# Mutating a minibinder against a CUB domain-containing protein

A tryptophan projects from a helix of the target, and side chains from several parts of the binder gather around its broad ring. The target is a CUB domain-containing protein from Ridgeia piscesae, possibly just one domain of it, and the binder is a three-helix minibinder of 79 residues. All structures and outcomes here are computed rather than measured.

Target sequence: MANTLTAQCRLMAIVLVIGHVKSQLGPCNGGTGLLTAPEGQIGRRTSSVNYDMTCQWKIEVDKGKRVGLHFSSIDIRECSRCSCGILNIYDGSKTSSPMIDSLCGNYPHDDITSSENTVFLYYEVHSGMRSGFTIEYSITSGHVVEIDQQAPPDEPADIIQFGLKIWDGVPAPVIA

Starting binder sequence: QSEDDDDPNDPDSPRGIIKRLFEILQDVREHGDKDSLDVLLDVKNAARRLAAKYPGSEKVRAAAKLIRLYAIKYARQLQ

A model of the two together, with the target as the first chain:
């Protein structure tokens, strides 16, 4: 009886320690940062580490709302084809959801709006690369679709000349 | 007339850079495959760099946004 109770206490202690360690995992330490508040901030201070690092966040707001992302800073080490670091943004709750965008570098990015109430972010940076970013998110209106986040549906055959007409003062259908 | 100031064939001018990025986009539309996904990342970053260099230019911002939107559309079609 005493040996049985001792074994059960040790097993429960092991499960508690494993569960406690798992619950302490941050978005870059094998876990996923879950954000359910109607607004908040995600990202990482610009820094470097001596290992390949991956980070994940899931934003889930109330159903019927959409998630707006504002990039207050982007400082992801830029190499050709984002081979040194990349931030992937998905319209949904996991990396199998449709990708909204992939990016690197240290230049401004336009705001992004999700189609529904979830956004998933995946961030990867190679060992030794100084990298970081900050995104502020908030709830946006979810029922009206203003399509300034999609290419014009009536795409011209010669997009080169169409793009150069912007320079001549002809407004693009989406941007005007 | 004032083609030297806005020469689309000058690779250092904003109009020249915009033309080059649309040329890449049109090539991806016509000949792209999954290997083109990485090229589209370079195109988007080049457009963002240009907009950051000319923050007061509505022409640059409008063209850069259109380039980004086409790059996203083509990437979705190639996946």
């Amino acid at each position: 009886m005493a040996n049985t109770l001792t074994a059960q206490c040790r097993l429960m202690a092991i499960v508690l320690v494993i569960g406690h360690v798992k619950s302490q995992l941050g978005p870059c330490n094998g876990g996923t940062g879950l954000l359910t508040a109607p607004e908040g901030q995600i990202g990482r201070r610009t820094s470097s580490v001596n290992y390949d690092m991956t980070c994940q966040w899931k934003i889930e707001v109330d159903k019927g709302k959409r998630v707006g992302l504002h990039f207050s800073s982007i400082d992801i080490r830029e190499c050709s084809r984002c081979s040194c670091g990349i931030l992937n943004i998905y319209d949904g709750s996991k990396t199998s959801s449709p990708m909204i965008d992939s990016l690197c570098g240290n230049y401004p990015h336009d705001d992004i709006t999700s189609s529904e109430n979830t956004v998933f972010l995946y961030y990867e940076v190679h060992s030794g690369m100084r990298s970081g970013f900050t995104i502020e998110y908030s709830i946006t209106s979810g029922h009206v679709v203003e399509i300034d986040q999609q290419a014009p549906p009536d795409e011209p055959a010669d997009i080169i000349q169409f793009g150069l007409k912007i320079w001549d003062g002809v407004p693009a259908p989406v941007i005007a | 007339q004032s083609e030297d100031d806005d020469d689309p064939n000058d690779p250092d001018s904003p109009r020249g850079i915009i033309k080059r990025l649309f040329e890449i986009l049109q090539d991806v539309r016509e000949h792209g495959d999954k290997d083109s996904l990485d090229v589209l990342l370079d195109v988007k970053n080049a457009a963002r760099r240009l907009a950051a260099k000319y923050p007061g230019s509505e022409k640059v911002r409008a063209a850069a946004k259109l380039i980004r939107l086409y790059a996203i559309k083509y990437a979705r079609q190639l996946q």

In the starting model, binder helices 1 and 3 flank that tryptophan, target Trp167, and also meet at target Glu155. Helix 2 covers a more polar patch that includes target Glu78, Arg81 and Asp101. Each candidate is made from the baseline, the best design so far, and is compared with it.

## Arginine 15 to lysine, glutamate 23 to aspartate, alanine 63 to methionine

These mutations leave predicted binding about unchanged. On binder helix 1, Lys15 keeps the arginine's contact with target Trp167 and its salt bridge to Asp168, and adds contact with Leu164. The binder's shorter Asp23 only grazes target Ile160, which the glutamate rests against. On helix 3, Met63 reaches target Gly163, Ile166 and Trp167, where alanine merely brushes Ile166. Gains and losses may cancel, and the starting design remains the baseline.

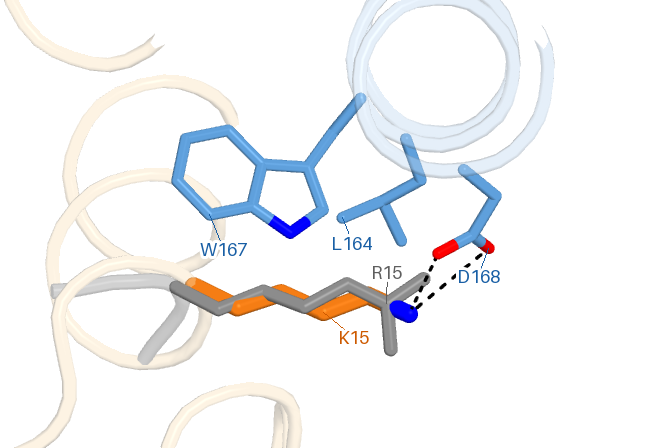
Binder arginine 15 to lysine, with the old side chain in gray, the new one in orange, and target Leu164, Trp167 and Asp168 in blue. Here and below, any dashes link polar atoms that lie close in one sampled model; the text follows the consensus of the predictions, so the two can differ.

## Aspartate 42 to lysine, asparagine 45 to arginine, lysine 73 to arginine

This candidate comes out behind in the prediction. In the baseline, binder Asp42 hydrogen-bonds to target Ser80 and the Arg81 backbone, binder Asn45 touches target Cys104, and binder Lys73 pairs with target Glu155. The mutant cannot be placed reliably on the target, so its contacts are unknown. New positive charge on helix 2 might repel target Arg81, but no single mutation can be blamed. The baseline stands.

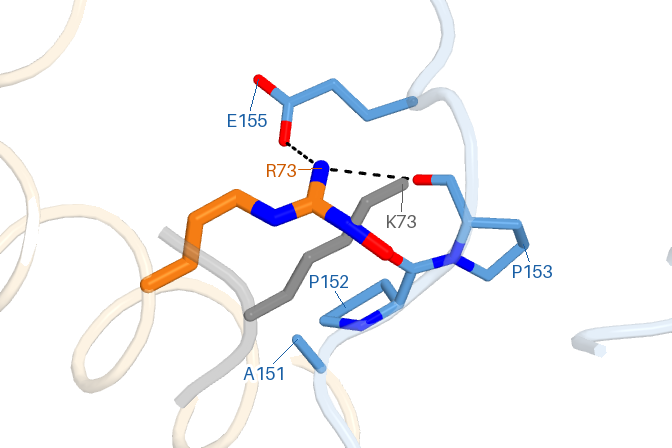
Binder lysine 73 to arginine, with target Ala151, Pro152, Pro153 and Glu155.

## Valine 60 to proline, lysine 73 to arginine

Together, these helix 3 mutations are predicted to boost binding. Binder Pro60 lies against target Trp167, as the valine does. Binder Arg73 preserves the lysine's salt bridge to target Glu155 and trades contact with Ala151 for hydrogen bonds to the backbone of Pro152 and Pro153.

Arginine's branched end can engage a carboxylate and backbone oxygens at once, which may suit this loop, although the two mutations are not tested separately. The result also points to helix 2 as the likelier source of the previous candidate's loss. Both mutations enter the baseline.

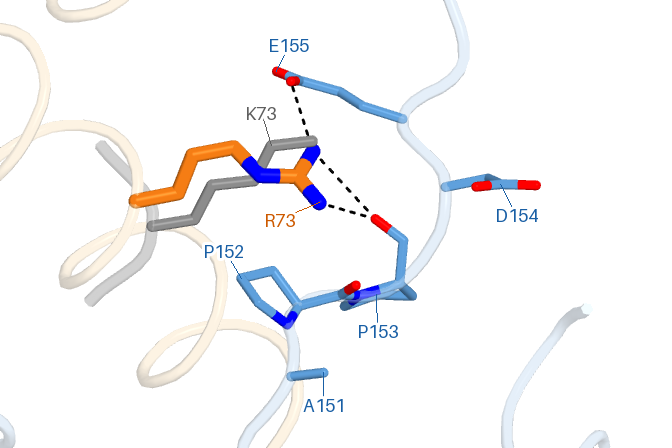
Binder lysine 73 to arginine, beside target Ala151 through Glu155.

## Proline 8 to aspartate, leucine 21 to arginine

The predicted effect of this pair is neutral. Binder position 8 lies in a loop and position 21 in helix 1, and neither holds a lasting contact with the target before or after mutation. Contacts shift around binder Gln26 and Arg29 with no apparent net benefit, and neither mutation is kept.

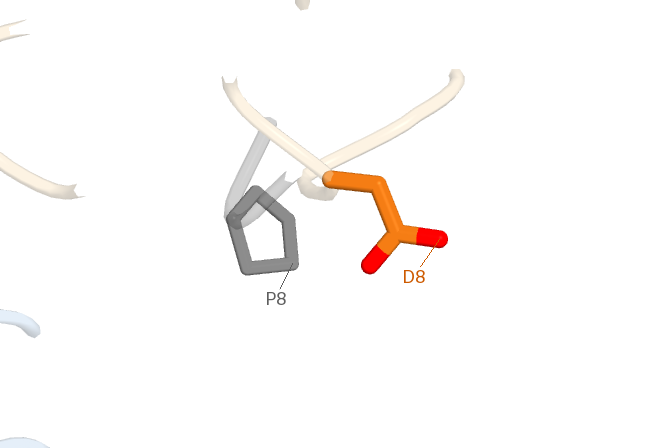
Binder proline 8 to aspartate, with no target residue near enough to draw.

## Proline 8 to aspartate, leucine 66 to tyrosine, isoleucine 72 to arginine

This combination is expected to reduce affinity. Binder Asp8 stays clear of the target. On helix 3, Tyr66 keeps the leucine's contact with target Phe162 and exchanges Pro153 for Pro152 and Ile166. Binder Arg72 forms a salt bridge to target Asp101, which the isoleucine hardly reaches.

Elsewhere, however, binder Lys59 loses a hydrogen bond to the backbone of target Trp167, and binder Ala63 loses contact with the same residue. The bulkier tyrosine may unsettle helix 3, but its effect is not isolated. The candidate is set aside.

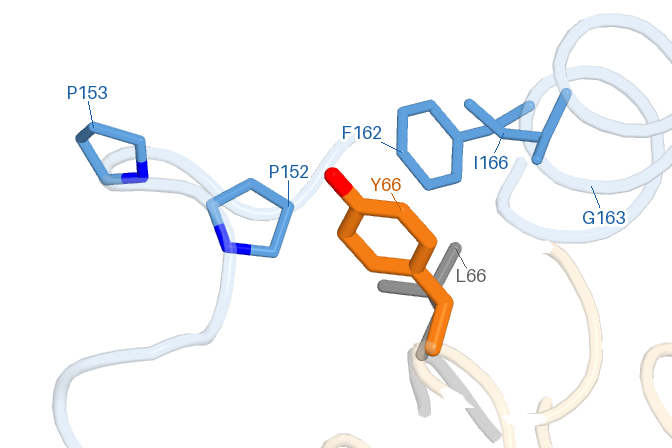
Binder leucine 66 to tyrosine, with target Pro152, Pro153, Phe162, Gly163 and Ile166.

## Asparagine 45 to glutamine

This single mutation in helix 2 scores above the baseline. Binder Asn45 only skims target Glu78, Cys82 and Cys104. Gln45, longer by one methylene group, settles against both cysteines and hydrogen-bonds to target Glu78 and the Cys104 backbone.

The likely explanation is reach: the same neutral amide now arrives at its partners. Length alone may not suffice, since the longer, charged arginine appears here in an unfavorable combination. Gln45 is carried forward.

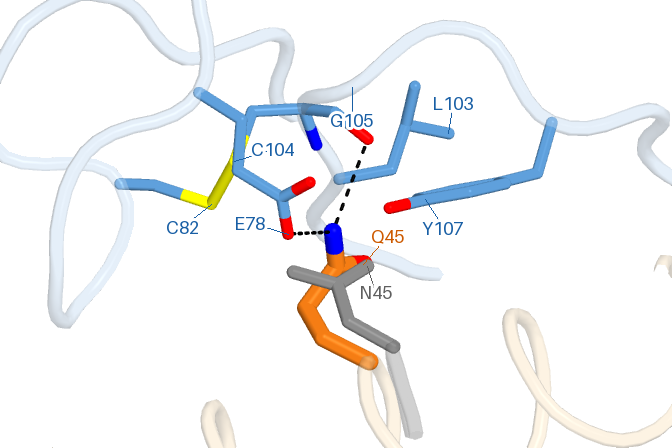
Binder asparagine 45 to glutamine, with target residues including Glu78, Cys82, Cys104 and Tyr107.

## Arginine 15 to isoleucine, phenylalanine 22 to tyrosine, leucine 69 to phenylalanine

This candidate comes out level with the baseline in the prediction. Binder Ile15 still touches target Leu164 and Trp167 but cannot form the salt bridge to Asp168. Also on helix 1, Tyr22 retains target Ile160 and Gly163 while losing Ile159. On helix 3, Phe69 meets target Ile175 in place of Ile147. The salt bridge from position 15 thus appears dispensable, unless another mutation compensates for it. The baseline is unchanged.

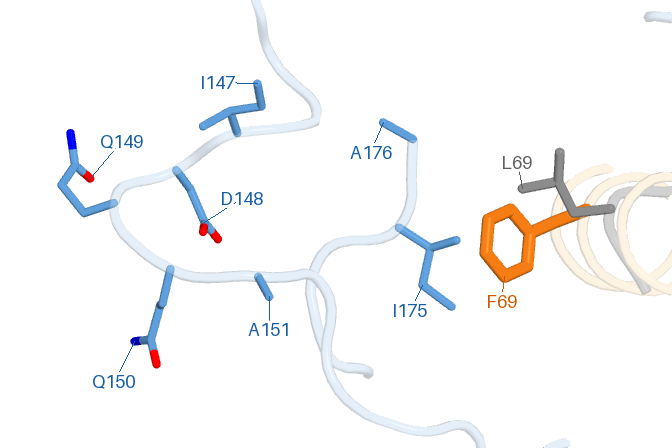
Binder leucine 69 to phenylalanine, with target Ile147 through Ala151, Ile175 and Ala176.

## Proline 8 to aspartate

On its own, this mutation has no appreciable predicted effect. Neither side chain engages the target steadily, although binder Gln26 gains a hydrogen bond to the backbone of target Ala157. Asp8 is therefore an unlikely cause of the earlier loss alongside Tyr66 and Arg72. The baseline keeps Pro8.

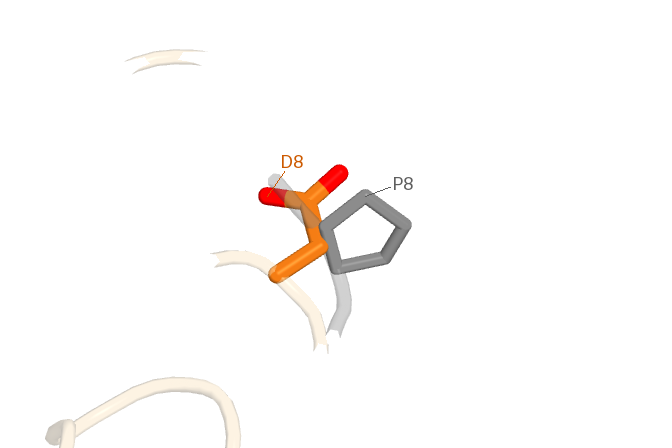
Binder proline 8 to aspartate, with no target residue within drawing range.

## Lysine 59 to tyrosine

This helix 3 mutation is predicted to diminish binding. Binder Tyr59 maintains the lysine's contact with target Trp167 and adds Gly169, but helix 1 loses ground. Binder Arg15 leaves target Leu164, binder Gln26 loses its hydrogen bond to the target Ile159 backbone, and binder Arg29 loses its salt bridge to target Glu155. Accommodating the ring may shift the binder enough to outweigh the local gain. Lys59 stays.

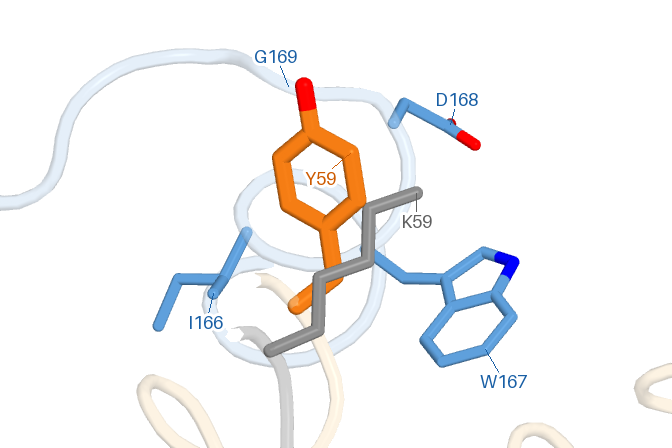
Binder lysine 59 to tyrosine, with target Ile166, Trp167, Asp168 and Gly169.

## Aspartate 6 to phenylalanine, lysine 19 to arginine, isoleucine 72 to arginine

These mutations are together expected to enhance affinity. In this comparison, binder loop position 6 has no persistent target contact with either side chain. On helix 1, Arg19 spans target Ile160 and Leu164, whereas lysine meets only Leu164. Binder Arg72 keeps the isoleucine's contact with target Asp101 and adds a salt bridge, giving that acid a complementary charge. Elsewhere, binder Glu3 comes to rest on target Trp167, and binder Arg48 hydrogen-bonds to the backbone of target Ser102.

The credit cannot be divided, and all three mutations join the baseline. Because Arg72 is compatible with a gain, Tyr66 becomes the main suspect in the earlier candidate containing both.

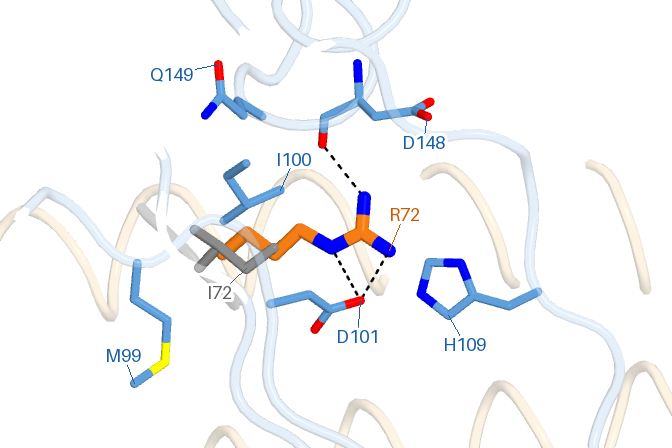
Binder isoleucine 72 to arginine, with target residues including Met99, Ile100, Asp101 and His109.

## Arginine 29 to glutamine

The predicted effect of this helix 1 mutation is negative. Binder Arg29 lies along target Glu155, forms a salt bridge with it, and hydrogen-bonds to the backbone of Pro156 and Ala157. The shorter, uncharged Gln29 still touches target Glu155 but makes none of those polar interactions. Binder Gln26 also loses its hydrogen bond to target Ile159.

New contacts from binder Leu69 to target Pro152 and from binder Tyr70 to the target Pro153 backbone apparently fail to compensate. The loop seems to need arginine's charge and reach, and Arg29 is retained.

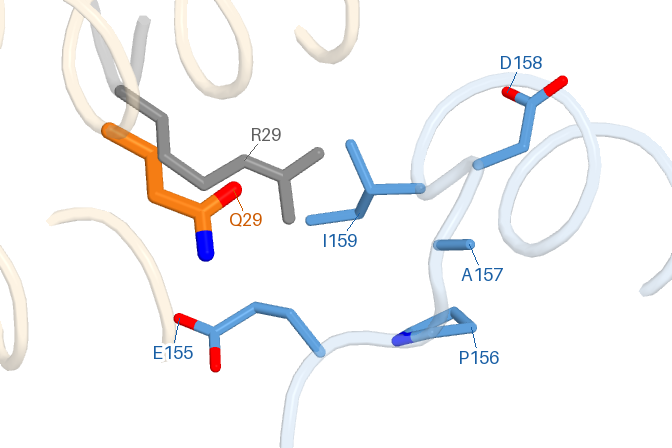
Binder arginine 29 to glutamine, beside target Glu155 through Ile159.

## Arginine 29 to glutamine, leucine 41 to isoleucine, glutamate 58 to lysine

This candidate scores below the baseline. Binder Gln29 again lacks the arginine's polar interactions and now scarcely meets target Glu155. On helix 2, Ile41 keeps the leucine's contacts with target Arg81 and Cys82 but loses Ser102. Binder position 58, on helix 3, makes no stable target contact with either charge. Gln29 could account for the loss by itself, so little can be concluded about its companions. None is adopted.

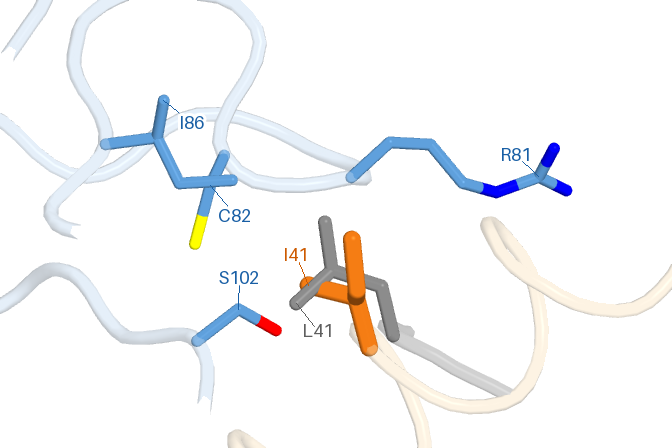
Binder leucine 41 to isoleucine, with target Arg81, Cys82, Ile86 and Ser102.

## Leucine 69 to lysine

Lysine at this helix 3 position is expected to reduce affinity. In the current baseline, binder Leu69 sits against target Gln150 and Ala151, whereas Lys69 makes only glancing contact with Pro152. A flexible, charged side chain probably gives up useful nonpolar packing, a reading consistent with phenylalanine's presence here in a neutral candidate. Leu69 remains.

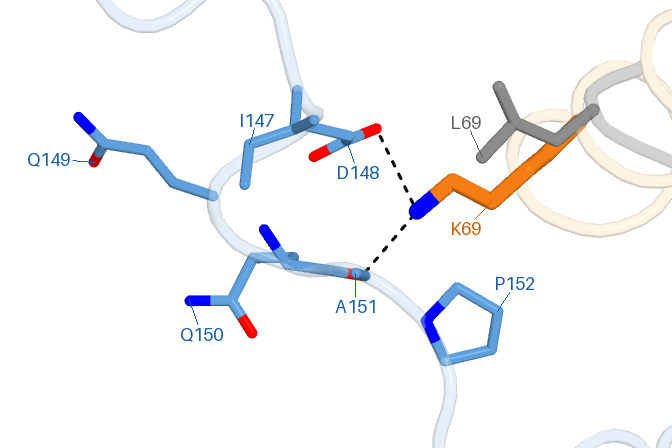
Binder leucine 69 to lysine, beside target Ile147 through Pro152.

## Proline 8 to aspartate, aspartate 27 to serine, arginine 29 to glutamine

In the prediction, this set comes out behind. Neither binder position 8 nor position 27, on helix 1, holds on to the target before or after mutation. Binder Gln29 touches target Glu155 but forfeits the salt bridge and backbone hydrogen bonds, just as it does alone. It is the probable cause, and the baseline stands.

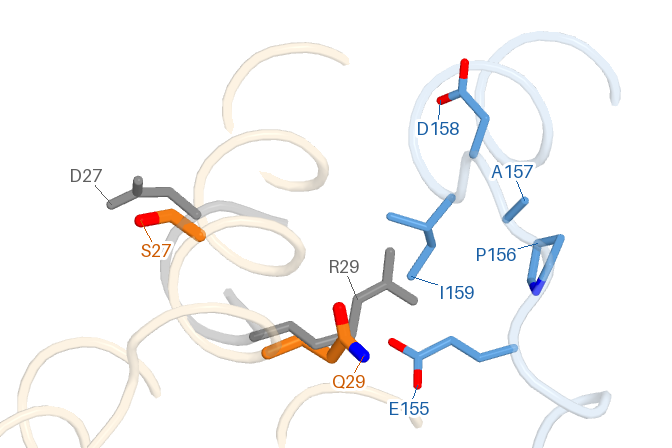
Binder arginine 29 to glutamine and aspartate 27 to serine, with target Glu155 through Ile159.

## Proline 8 to aspartate, arginine 29 to glutamine

This pair is predicted to diminish binding. Binder Gln29 shows the same loss of polar interactions. Binder Asp8, replacing a proline with no regular target contact, here approaches the like charge of target Asp168, and binder Glu3 leaves target Trp167. Repulsion may contribute, but Asp8 alone is neutral, so losing Arg29 is the simpler explanation. Neither mutation is kept.

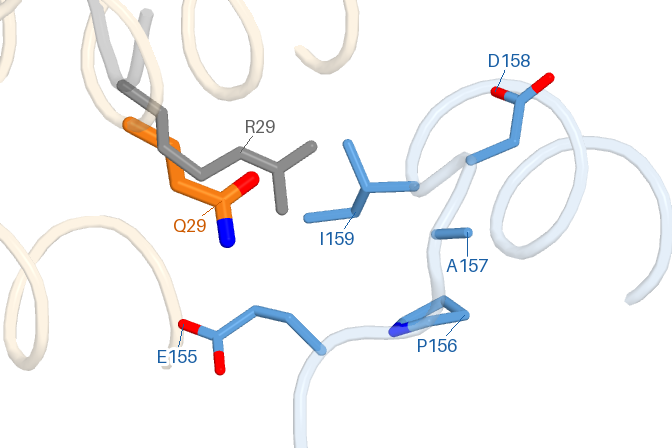
Binder arginine 29 to glutamine, with target Glu155, Pro156, Ala157, Asp158 and Ile159.

## The resulting design

The best design overall combines aspartate 6 to phenylalanine, lysine 19 to arginine, asparagine 45 to glutamine, valine 60 to proline, isoleucine 72 to arginine and lysine 73 to arginine. It comes out far ahead of the starting design in the prediction, and its interface is modelled with confidence.

Final binder sequence: QSEDDFDPNDPDSPRGIIRRLFEILQDVREHGDKDSLDVLLDVKQAARRLAAKYPGSEKPRAAAKLIRLYARRYARQLQ

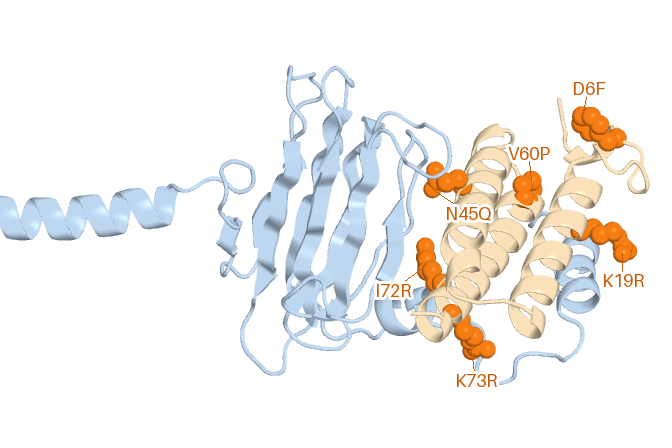
The whole final complex, with the target in pale blue, the binder in pale orange, and side chains that differ from the start as orange spheres.

## What this target wants from a binder

The predictions favor close packing along the target helix that bears Trp167. Binder Pro14, Arg15, Ile18, Lys59, Pro60 and Ala63 surround the tryptophan, while binder Arg19, Phe22 and Leu66 cover the adjoining hydrophobic surface. Nearby, binder position 69 appears best served by a nonpolar side chain.

At the target loop around Glu155, the models favor long, positive side chains that also hydrogen-bond to backbone. Binder Arg29 has the clearest support, with Arg73, Tyr74 and Gln26 completing the polar network. On the patch beneath helix 2, they favor glutamine at binder position 45, which reaches target Glu78 and Cys104. Complementary charges surround it: binder Lys44, Arg48 and Arg72 pair with target Asp101, binder Arg49 with target Glu78, and binder Asp42 with target Arg81.

The predictions disfavor glutamine at binder position 29, tyrosine at 59 and lysine at 69. Less certainly, because the evidence comes from combined mutations, they argue against tyrosine at 66 and against positive charges at 42 and 45 together. An added contact seems worthwhile chiefly when the interactions around target Trp167 and Glu155 survive it.